# Nanobody replacements against a STAS domain-containing protein

The target is a STAS domain-containing protein from Actinomycetes.

Target sequence: MGPSLSRGDVPRLCASLAAALDPDEPRPAYCDVVTVTDPDMVTVDALLRLHLTARRRGHRLRFRGAGPDLLSLLSLTGFLSVLALDGADGA

Starting nanobody, numbered sequentially rather than by an antibody scheme: QVQLVETGGGLVQAGGSLRLSCAASGSTSSLKWVGWFRQAPGKEREFVATIFWIVPITYYADSVKGRFTISRDNGKNMVYLQMHSLKPEDTAIYYCAATTGSSPENPNKYQYWGQGTQVTVSS

Folding the sequences together gives this model.
């Protein structure tokens, strides 16, 4: 994730991702969030929208390297069970 | 246009580790995927790993999954391939490649290619 993600950026990121995924070749993919060290609700919204965008294209994102602040936000918002987290968290 | 320069190749013993770097320069804002392909003598180029340029979404070939990690530093326009548990069959010229298209694993859809860096894994 980039260090300065605004709410206005999220639709463009999702559109770019949708255009970059081939729906006829679905595969597991990883989204590395180790650089997300100061997450907010825009961050959570972005991860959810990226997840849904990939899923509509037949791809599944697994999120890697979530730090304690991000895990806490996902827990508080109830989205831990929605997002596929991979392996040991990078905490 | 985009220019790609690979570094970090070399000779390593089986079980060892190596990190490849790819420096991207030029008109990089339109890129979708930047990744690594490899070619052993007498064989076709084969997909290794690729990363989405805007958000670090990655794909790996089954043969390297769990052993190789691709990553990116947006601030430096650098893509890295961290290789662990290397095997003699990983011996190849490794190419950095970039595409604006939607087929991240298909070498024929990549428009920009580096010159390659040799990785040799001795048994």
């Amino acid at each position: 994730m980039g260090p300065s993600l605004s709410r206005g950026d999220v639709p463009r990121l999702c559109a770019s991702l949708a255009a970059a995924l081939d729906p006829d070749e679905p595969r597991p993919a990883y989204c590395d969030v180790v650089t997300v060290t100061d997450p907010d609700m825009v961050t959570v919204d972005a991860l959810l929208r990226l997840h849904l965008t990939a899923r509509r294209r037949g791809h599944r994102l697994r999120f890697r390297g979530a730090g304690p602040d991000l895990l806490s936000l996902l827990s508080l918002t109830g989205f831990l069970s929605v997002l596929a987290l991979d392996g040991a968290d990078g905490a | 246009q985009v220019q790609l320069v690979e570094t970090g190749g070399g000779l390593v013993q089986a079980g060892g580790s190596l990190r490849l770097s790819c420096a991207a320069s030029g008109s990089t804002s339109s890129l979708k995927w930047v990744g690594w392909f490899r070619q052993a003598p007498g064989k076709e180029r084969e997909f290794v790993a690729t990363i989405f340029w805007i958000v670090p979404i990655t794909y790996y070939a089954d043969s390297v999954k769990g052993r190789f990690t691709i990553s990116r530093d947006n601030g430096k326009n650098m893509v890295y391939l961290q290789m662990h548990s290397l095997k003699p069959e990983d011996t190849a010229i490794y190419y950095c490649a970039a595409t604006t298209g939607s087929s991240p694993e298909n070498p024929n859809k990549y428009q920009y290619w580096g010159q390659g860096t040799q990785v040799t894994v001795s048994s």

None of these binders has been made or tested, and all structures and binding effects are predictions.

## Round 1: S102H

Is S102H, in the binder's CDR3 loop, likely to strengthen binding?

Result: No, it probably weakens it. The original serine rests against target A20, while the histidine variant cannot be placed on the target with confidence. The ring may fit poorly here, but there are no reliable new contacts to confirm that. The starting sequence remains the working design.

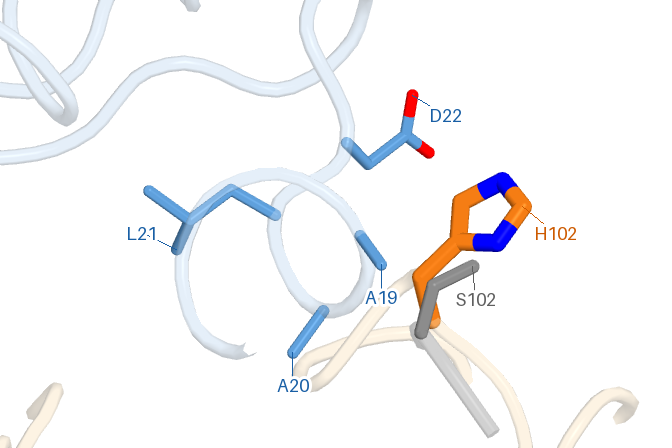
S102H is shown near target A19, A20, L21 and D22, with the old side chain gray, the new one orange and target residues blue. Only one of the repeated predictions is pictured each time, with dashes for its possible hydrogen bonds; the text follows the consensus of the predictions, so the two can differ.

## Round 2: W33A and E105L

With W33A in CDR1 and E105L in CDR3, is the binder stronger or weaker than the working design?

Result: Weaker, by prediction. Binder W33 lies against target A20 and L21 and hydrogen-bonds to the A20 backbone, while binder E105 forms a salt bridge with target R27. Neither new side chain can make those polar interactions, and no dependable complex emerges. Either replacement could be responsible.

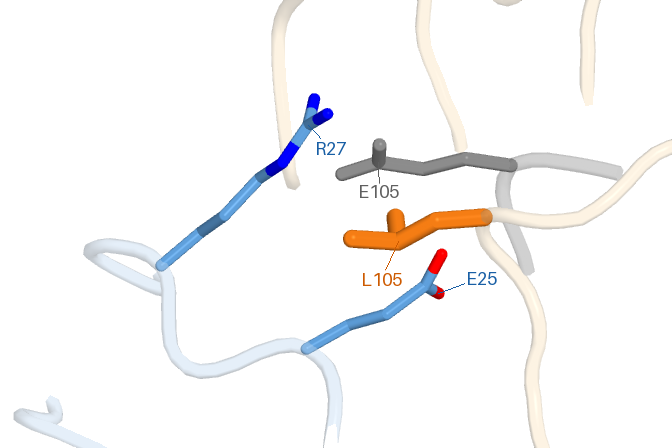
E105L is shown beside target E25 and R27.

## Round 3: W33L

Can I order W33L alone without worrying about losing binding?

Result: No, binding likely drops. Leucine is hydrophobic too, but it lacks both tryptophan's broad face for covering target A20 and L21 and its hydrogen-bonding ring NH. The variant's placement is uncertain, which suggests that hydrophobicity alone is not enough here.

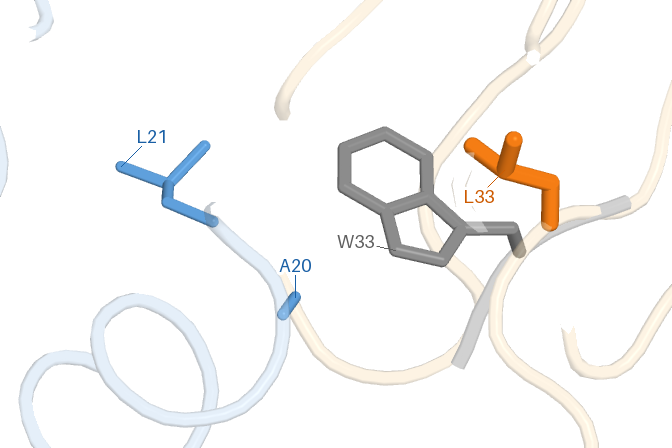
W33L appears with target A20 and L21.

## Round 4: K32V

Is K32V, in CDR1, likely to improve binding?

Result: No, binding is expected to weaken. Binder K32 leans on target A20, and with valine no clear binding arrangement is found. A short, branched side chain may be unable to reach the surface that lysine's long, flexible stem touches.

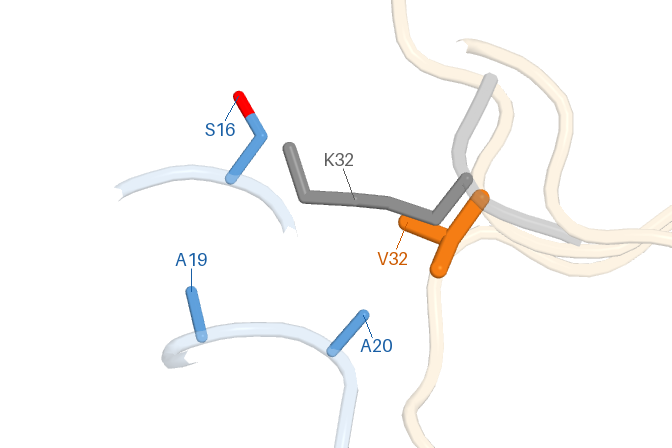
K32V is drawn near target S16, A19 and A20.

## Round 5: E105A

Is the E105A variant a stronger or weaker binder than the working design?

Result: Stronger, in the prediction. Alanine gives up the salt bridge to target R27 but still touches that residue. The contacts do not explain the gain, although a salt bridge can contribute little once the cost of stripping water from its charges is paid. E105A joins the working design.

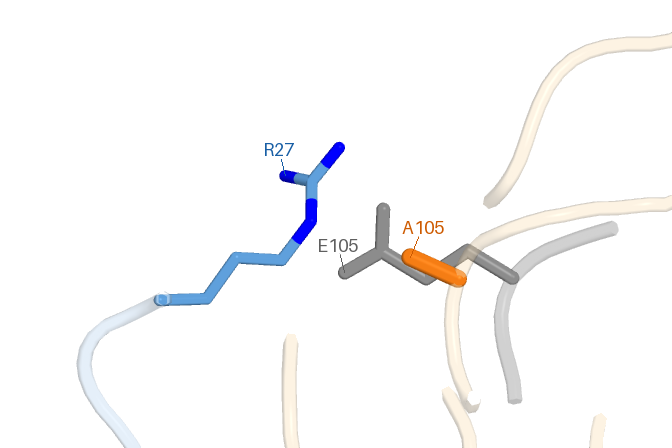
E105A is shown next to target R27.

## Round 6: T58S

Can I make T58S, in CDR2, without giving up binding?

Result: Yes, predicted binding holds steady. Serine keeps the backbone-to-backbone hydrogen bond with target Y30 and adds a side-chain bond to the Y30 backbone. The addition brings no clear benefit, so the main-chain pairing may be what matters most. The working design keeps T58.

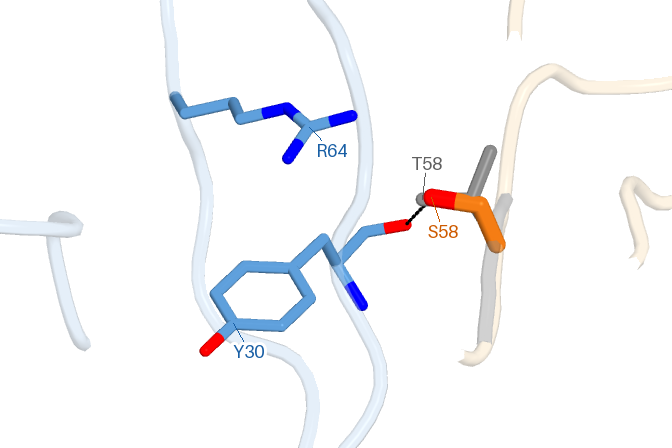
T58S appears alongside target Y30 and R64.

## Round 7: P56D and S102T

Are P56D in CDR2 and S102T in CDR3 likely to strengthen binding together?

Result: No, they probably weaken it. In the working design, binder P56 pairs its backbone with that of target D32, and binder S102 does the same with target D22 while touching A20 and L21. The variant yields no trustworthy complex. Aspartate might be repelled by target D32, but its effect cannot be separated from threonine's.

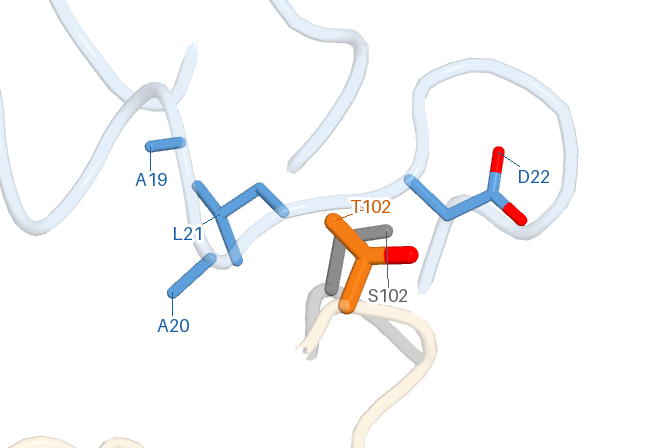
S102T is shown with target A19, A20, L21 and D22.

## Round 8: V55L

Does V55L, in CDR2, give a stronger or weaker binder than the working design?

Result: Stronger, as modelled. Valine touches target L13, and the longer leucine keeps that contact while also reaching target L50. Burying more of this hydrophobic patch on the target's helices plausibly accounts for the gain. V55L is carried forward with E105A.

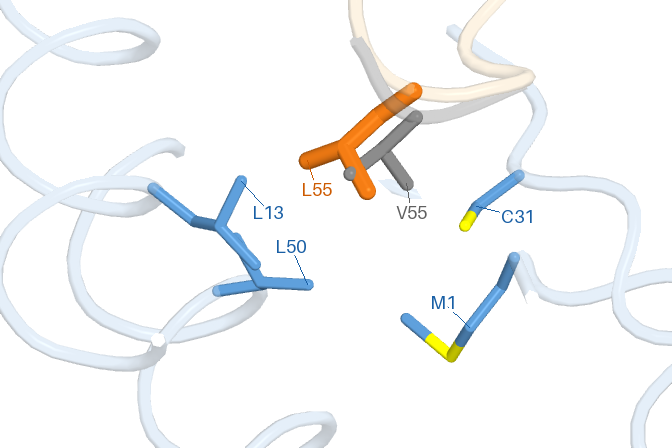
V55L is drawn among target M1, L13, C31 and L50.

## Round 9: P56E

Can I order P56E and expect to keep binding?

Result: No, binding likely drops sharply. Glutamate retains the backbone bond and packing with target D32, but loses the contact that proline now makes with target M1. Neighbouring binder L55 also parts from target L13. Proline's rigid ring may hold CDR2 in shape, and an acid beside target D32 could add a further penalty.

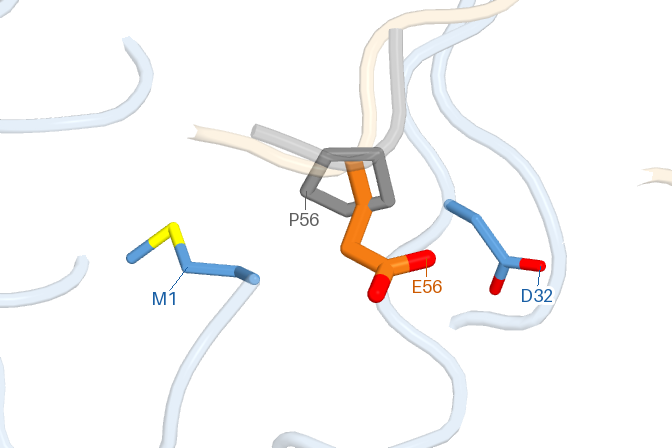
P56E is shown with target M1 and D32.

## Round 10: P56R and Y59F

Is the CDR2 pair P56R and Y59F likely to tighten binding?

Result: No, it probably weakens it greatly. The pair removes the proline ring that meets target M1 and D32, along with the tyrosine hydroxyl that can hydrogen-bond to target H59. Arginine might seem a good partner for target D32, but no convincing bound structure appears, and the loss cannot be assigned to either replacement.

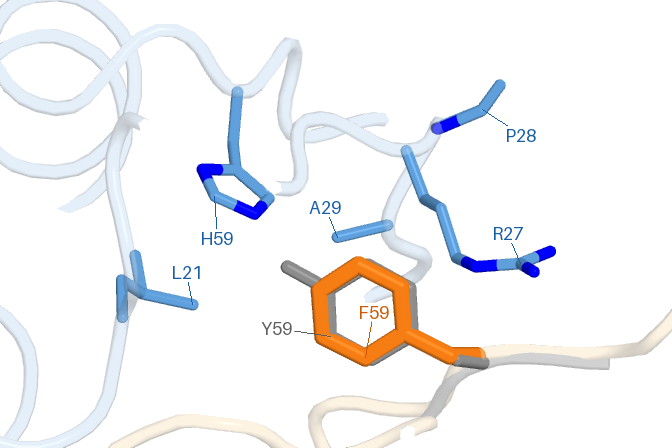
Y59F appears near target L21, R27, P28, A29 and H59.

## Round 11: S103N

Is the S103N variant, altered in CDR3, stronger or weaker than the working design?

Result: Neither, it is predicted to be about on par. Serine hydrogen-bonds to target D22 and E25. Asparagine keeps a bond to D22 and packs against it but lets go of E25, apparently an even trade. The working design retains S103.

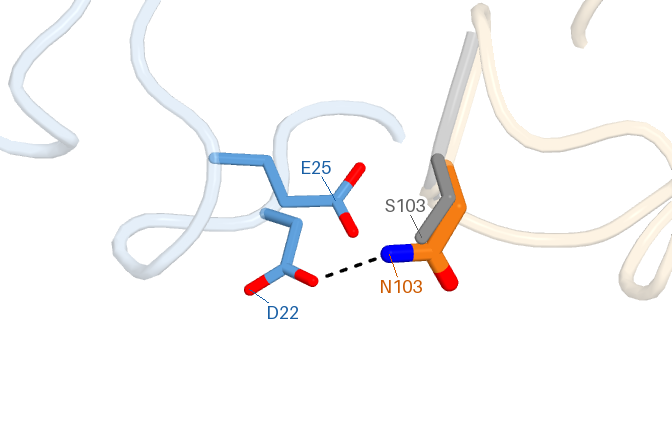
S103N is drawn beside target D22 and E25.

## Round 12: P56R and S102V

Can I combine P56R with S102V without losing binding?

Result: No, binding is expected to fall. Arginine keeps the backbone bond to target D32, but forms no salt bridge with it and loses target M1. Valine still touches target A20 and D22, yet loses L21 and the backbone bond to D22. Binder I54 also comes away from target L13, so several losses may contribute.

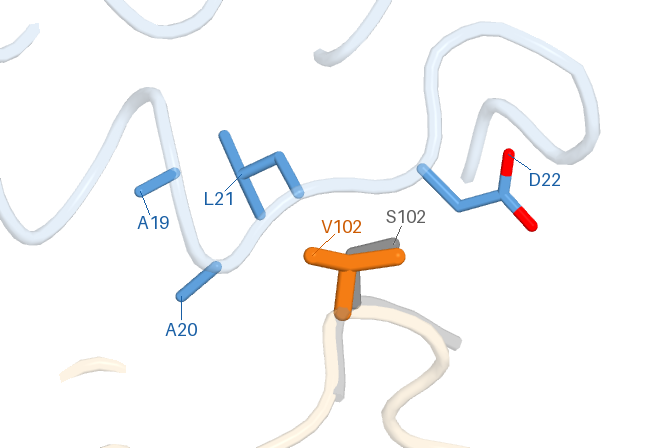
S102V is shown near target A19, A20, L21 and D22.

## Round 13: P56N and S102A

Is P56N together with S102A likely to strengthen binding?

Result: No, weaker binding is predicted. The backbone bonds to target D32 and D22 survive, but asparagine loses target M1 and alanine loses target L21. Nearby, binder L55 leaves target L13, and binder S103 no longer bonds to target E25. Backbone pairing seems insufficient when the surrounding contacts slip, whichever replacement causes that.

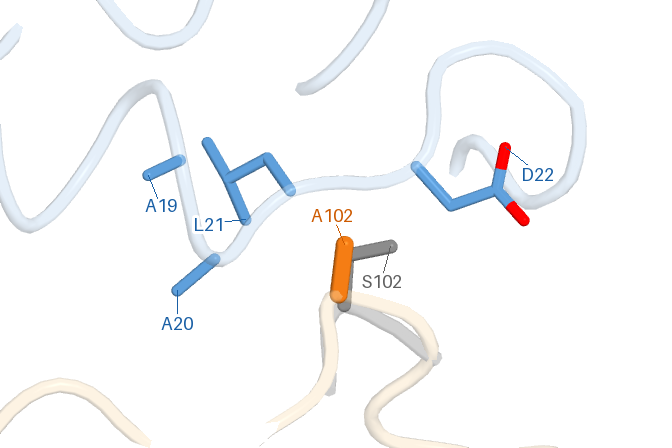
S102A appears with target A19, A20, L21 and D22.

## Round 14: P56I and G101S

Do P56I in CDR2 and G101S in CDR3 make the binder stronger or weaker?

Result: Much weaker, by prediction. Binder G101 only grazes target A20, whereas binder P56 sits against target M1 and D32. The variant has no well-defined position on the target. Proline and glycine both have unusual backbone preferences, so either replacement could distort its loop.

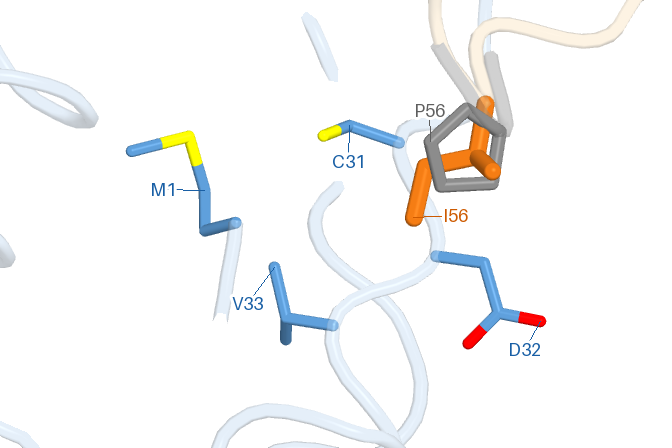
P56I is drawn with target M1, C31, D32 and V33.

## Round 15: P56T

Can I order P56T by itself without risking binding?

Result: No, a large drop is predicted. Proline's contacts with target M1 and D32 give way to a complex too uncertain to interpret. Threonine is uncharged, so repulsion cannot be the whole story at this position. A need for proline's shape and rigidity would fit every variant tried here.

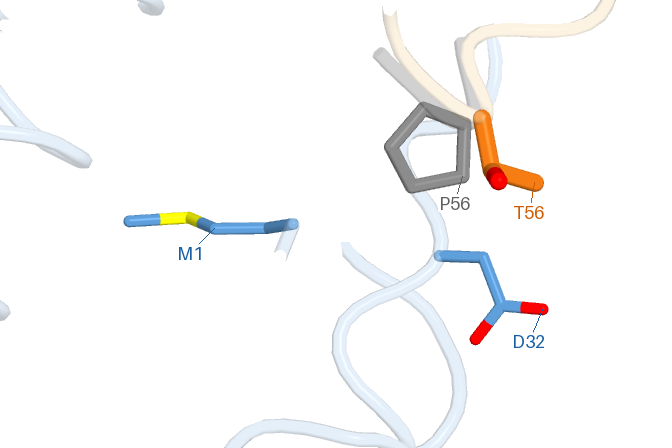
P56T is shown beside target M1 and D32.

## Round 16: S102Q

Is S102Q likely to improve binding?

Result: No, it is probably neutral. Glutamine preserves serine's packing with target A20, L21 and D22 and the backbone bond to D22, although binder S103 loses its bond to target E25. A longer side chain can apparently fit, so histidine's setback may reflect shape more than size. The working design keeps S102.

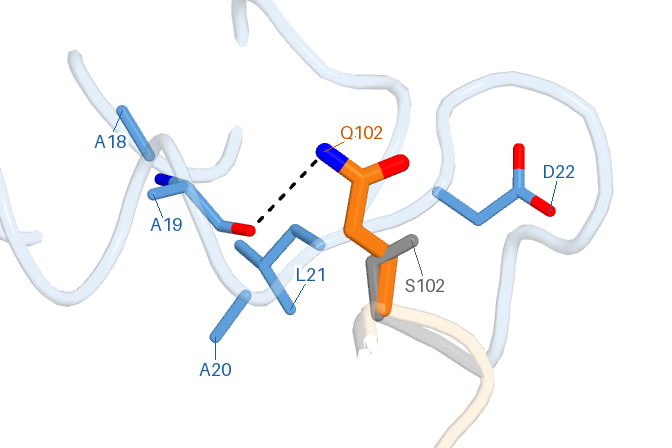
S102Q appears along target A18, A19, A20, L21 and D22.

## Round 17: I57F and Y59D

With I57F and Y59D in CDR2, is the binder stronger or weaker than the working design?

Result: Far weaker, as computed. Binder I57 nestles among target L17, C31 and L61, while binder Y59 lies across target L21, R27, P28 and A29. No reliable binding mode is found for the variant. Phenylalanine may crowd the hydrophobic pocket, aspartate may suit its partly nonpolar surroundings poorly, or both.

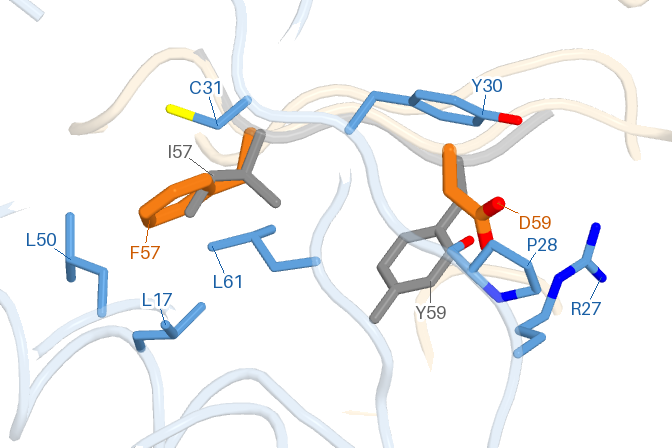
I57F and Y59D are shown with target L17, R27, P28, Y30, C31, L50 and L61.

## Round 18: I57Y and S102Y

Can I introduce I57Y and S102Y without sacrificing binding?

Result: No, binding likely falls steeply. Large rings replace both the isoleucine facing target L17, C31 and L61 and the serine beside target A20, L21 and D22. The variant cannot be positioned with any certainty. Crowding is a reasonable guess, though neither replacement is examined alone.

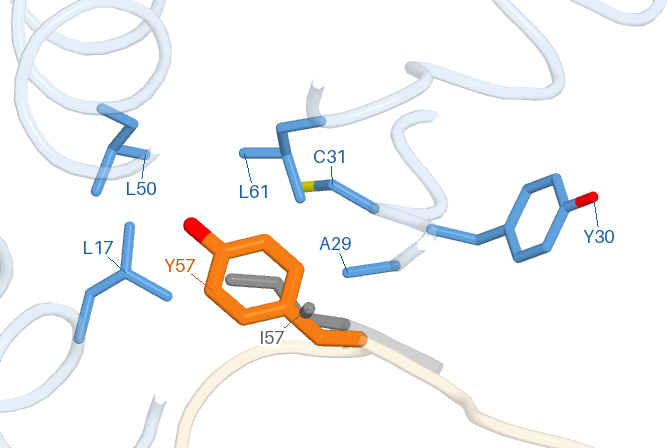
I57Y is drawn among target L17, A29, Y30, C31, L50 and L61.

## Round 19: T58S and Y59I

Are T58S and Y59I, both in CDR2, likely to strengthen binding?

Result: Yes, likely by a large margin. Serine again adds a hydrogen bond to the backbone of target Y30. Isoleucine keeps target R27 and A29, but gives up tyrosine's contacts with target L21 and P28 and its bond to target H59.

Because T58S alone is about neutral in round 6, the gain probably comes from Y59I or from the combination. The contacts do not explain its size, although isoleucine's preference for extended backbones might steady the pairing with the target's strand. Both replacements enter the working design.

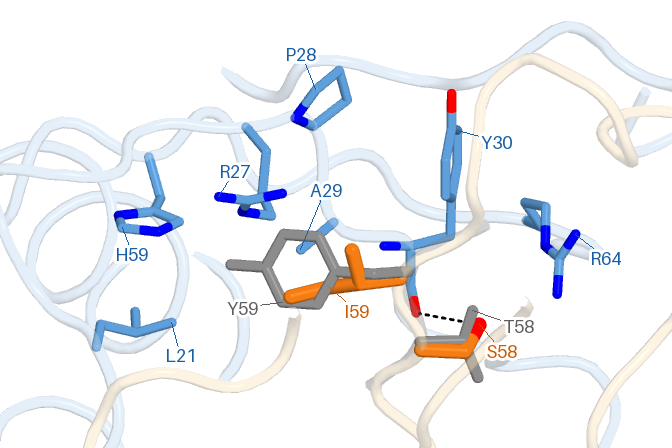
T58S and Y59I appear with target L21, R27, P28, A29, Y30, H59 and R64.

## The design with V55L, T58S, Y59I and E105A

The best design overall carries these four replacements. It is predicted to bind far better than the starting nanobody, and its interface is modelled with confidence.

Final sequence: QVQLVETGGGLVQAGGSLRLSCAASGSTSSLKWVGWFRQAPGKEREFVATIFWILPISIYADSVKGRFTISRDNGKNMVYLQMHSLKPEDTAIYYCAATTGSSPANPNKYQYWGQGTQVTVSS

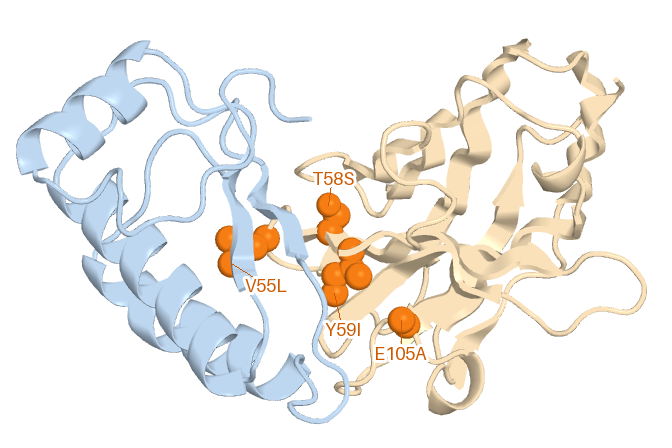
The whole final complex is shown with the target pale blue, the binder pale orange and the side chains that differ from the start as orange spheres.

## What this target wants from a binder

The predictions favor a CDR2 that pairs its backbone with the target strand at Y30 and D32 and covers the adjacent hydrophobic surface. On the binder, that means proline at 56, leucine at 55 to reach target L13 and L50, and isoleucine at 57 against target L17, C31 and L61. Serine at binder position 58 is favored together with isoleucine at 59. Binder F52 and I54 add hydrophobic packing, and framework Y60 and K65 touch target Y30, but none of these is varied.

Around target A20, L21 and D22, the predictions favor keeping binder K32 and W33, with serine or glutamine at 102 and a hydrogen-bonding serine or asparagine at 103. At binder position 105, a small alanine is preferred to glutamate, despite the salt bridge that glutamate offers target R27.

The predictions argue most clearly against replacing binder P56, and also against leucine at 33, valine at 32 and histidine at 102. Aromatic rings at 57 and aspartate at 59 look unfavorable too, though that evidence comes only from paired replacements.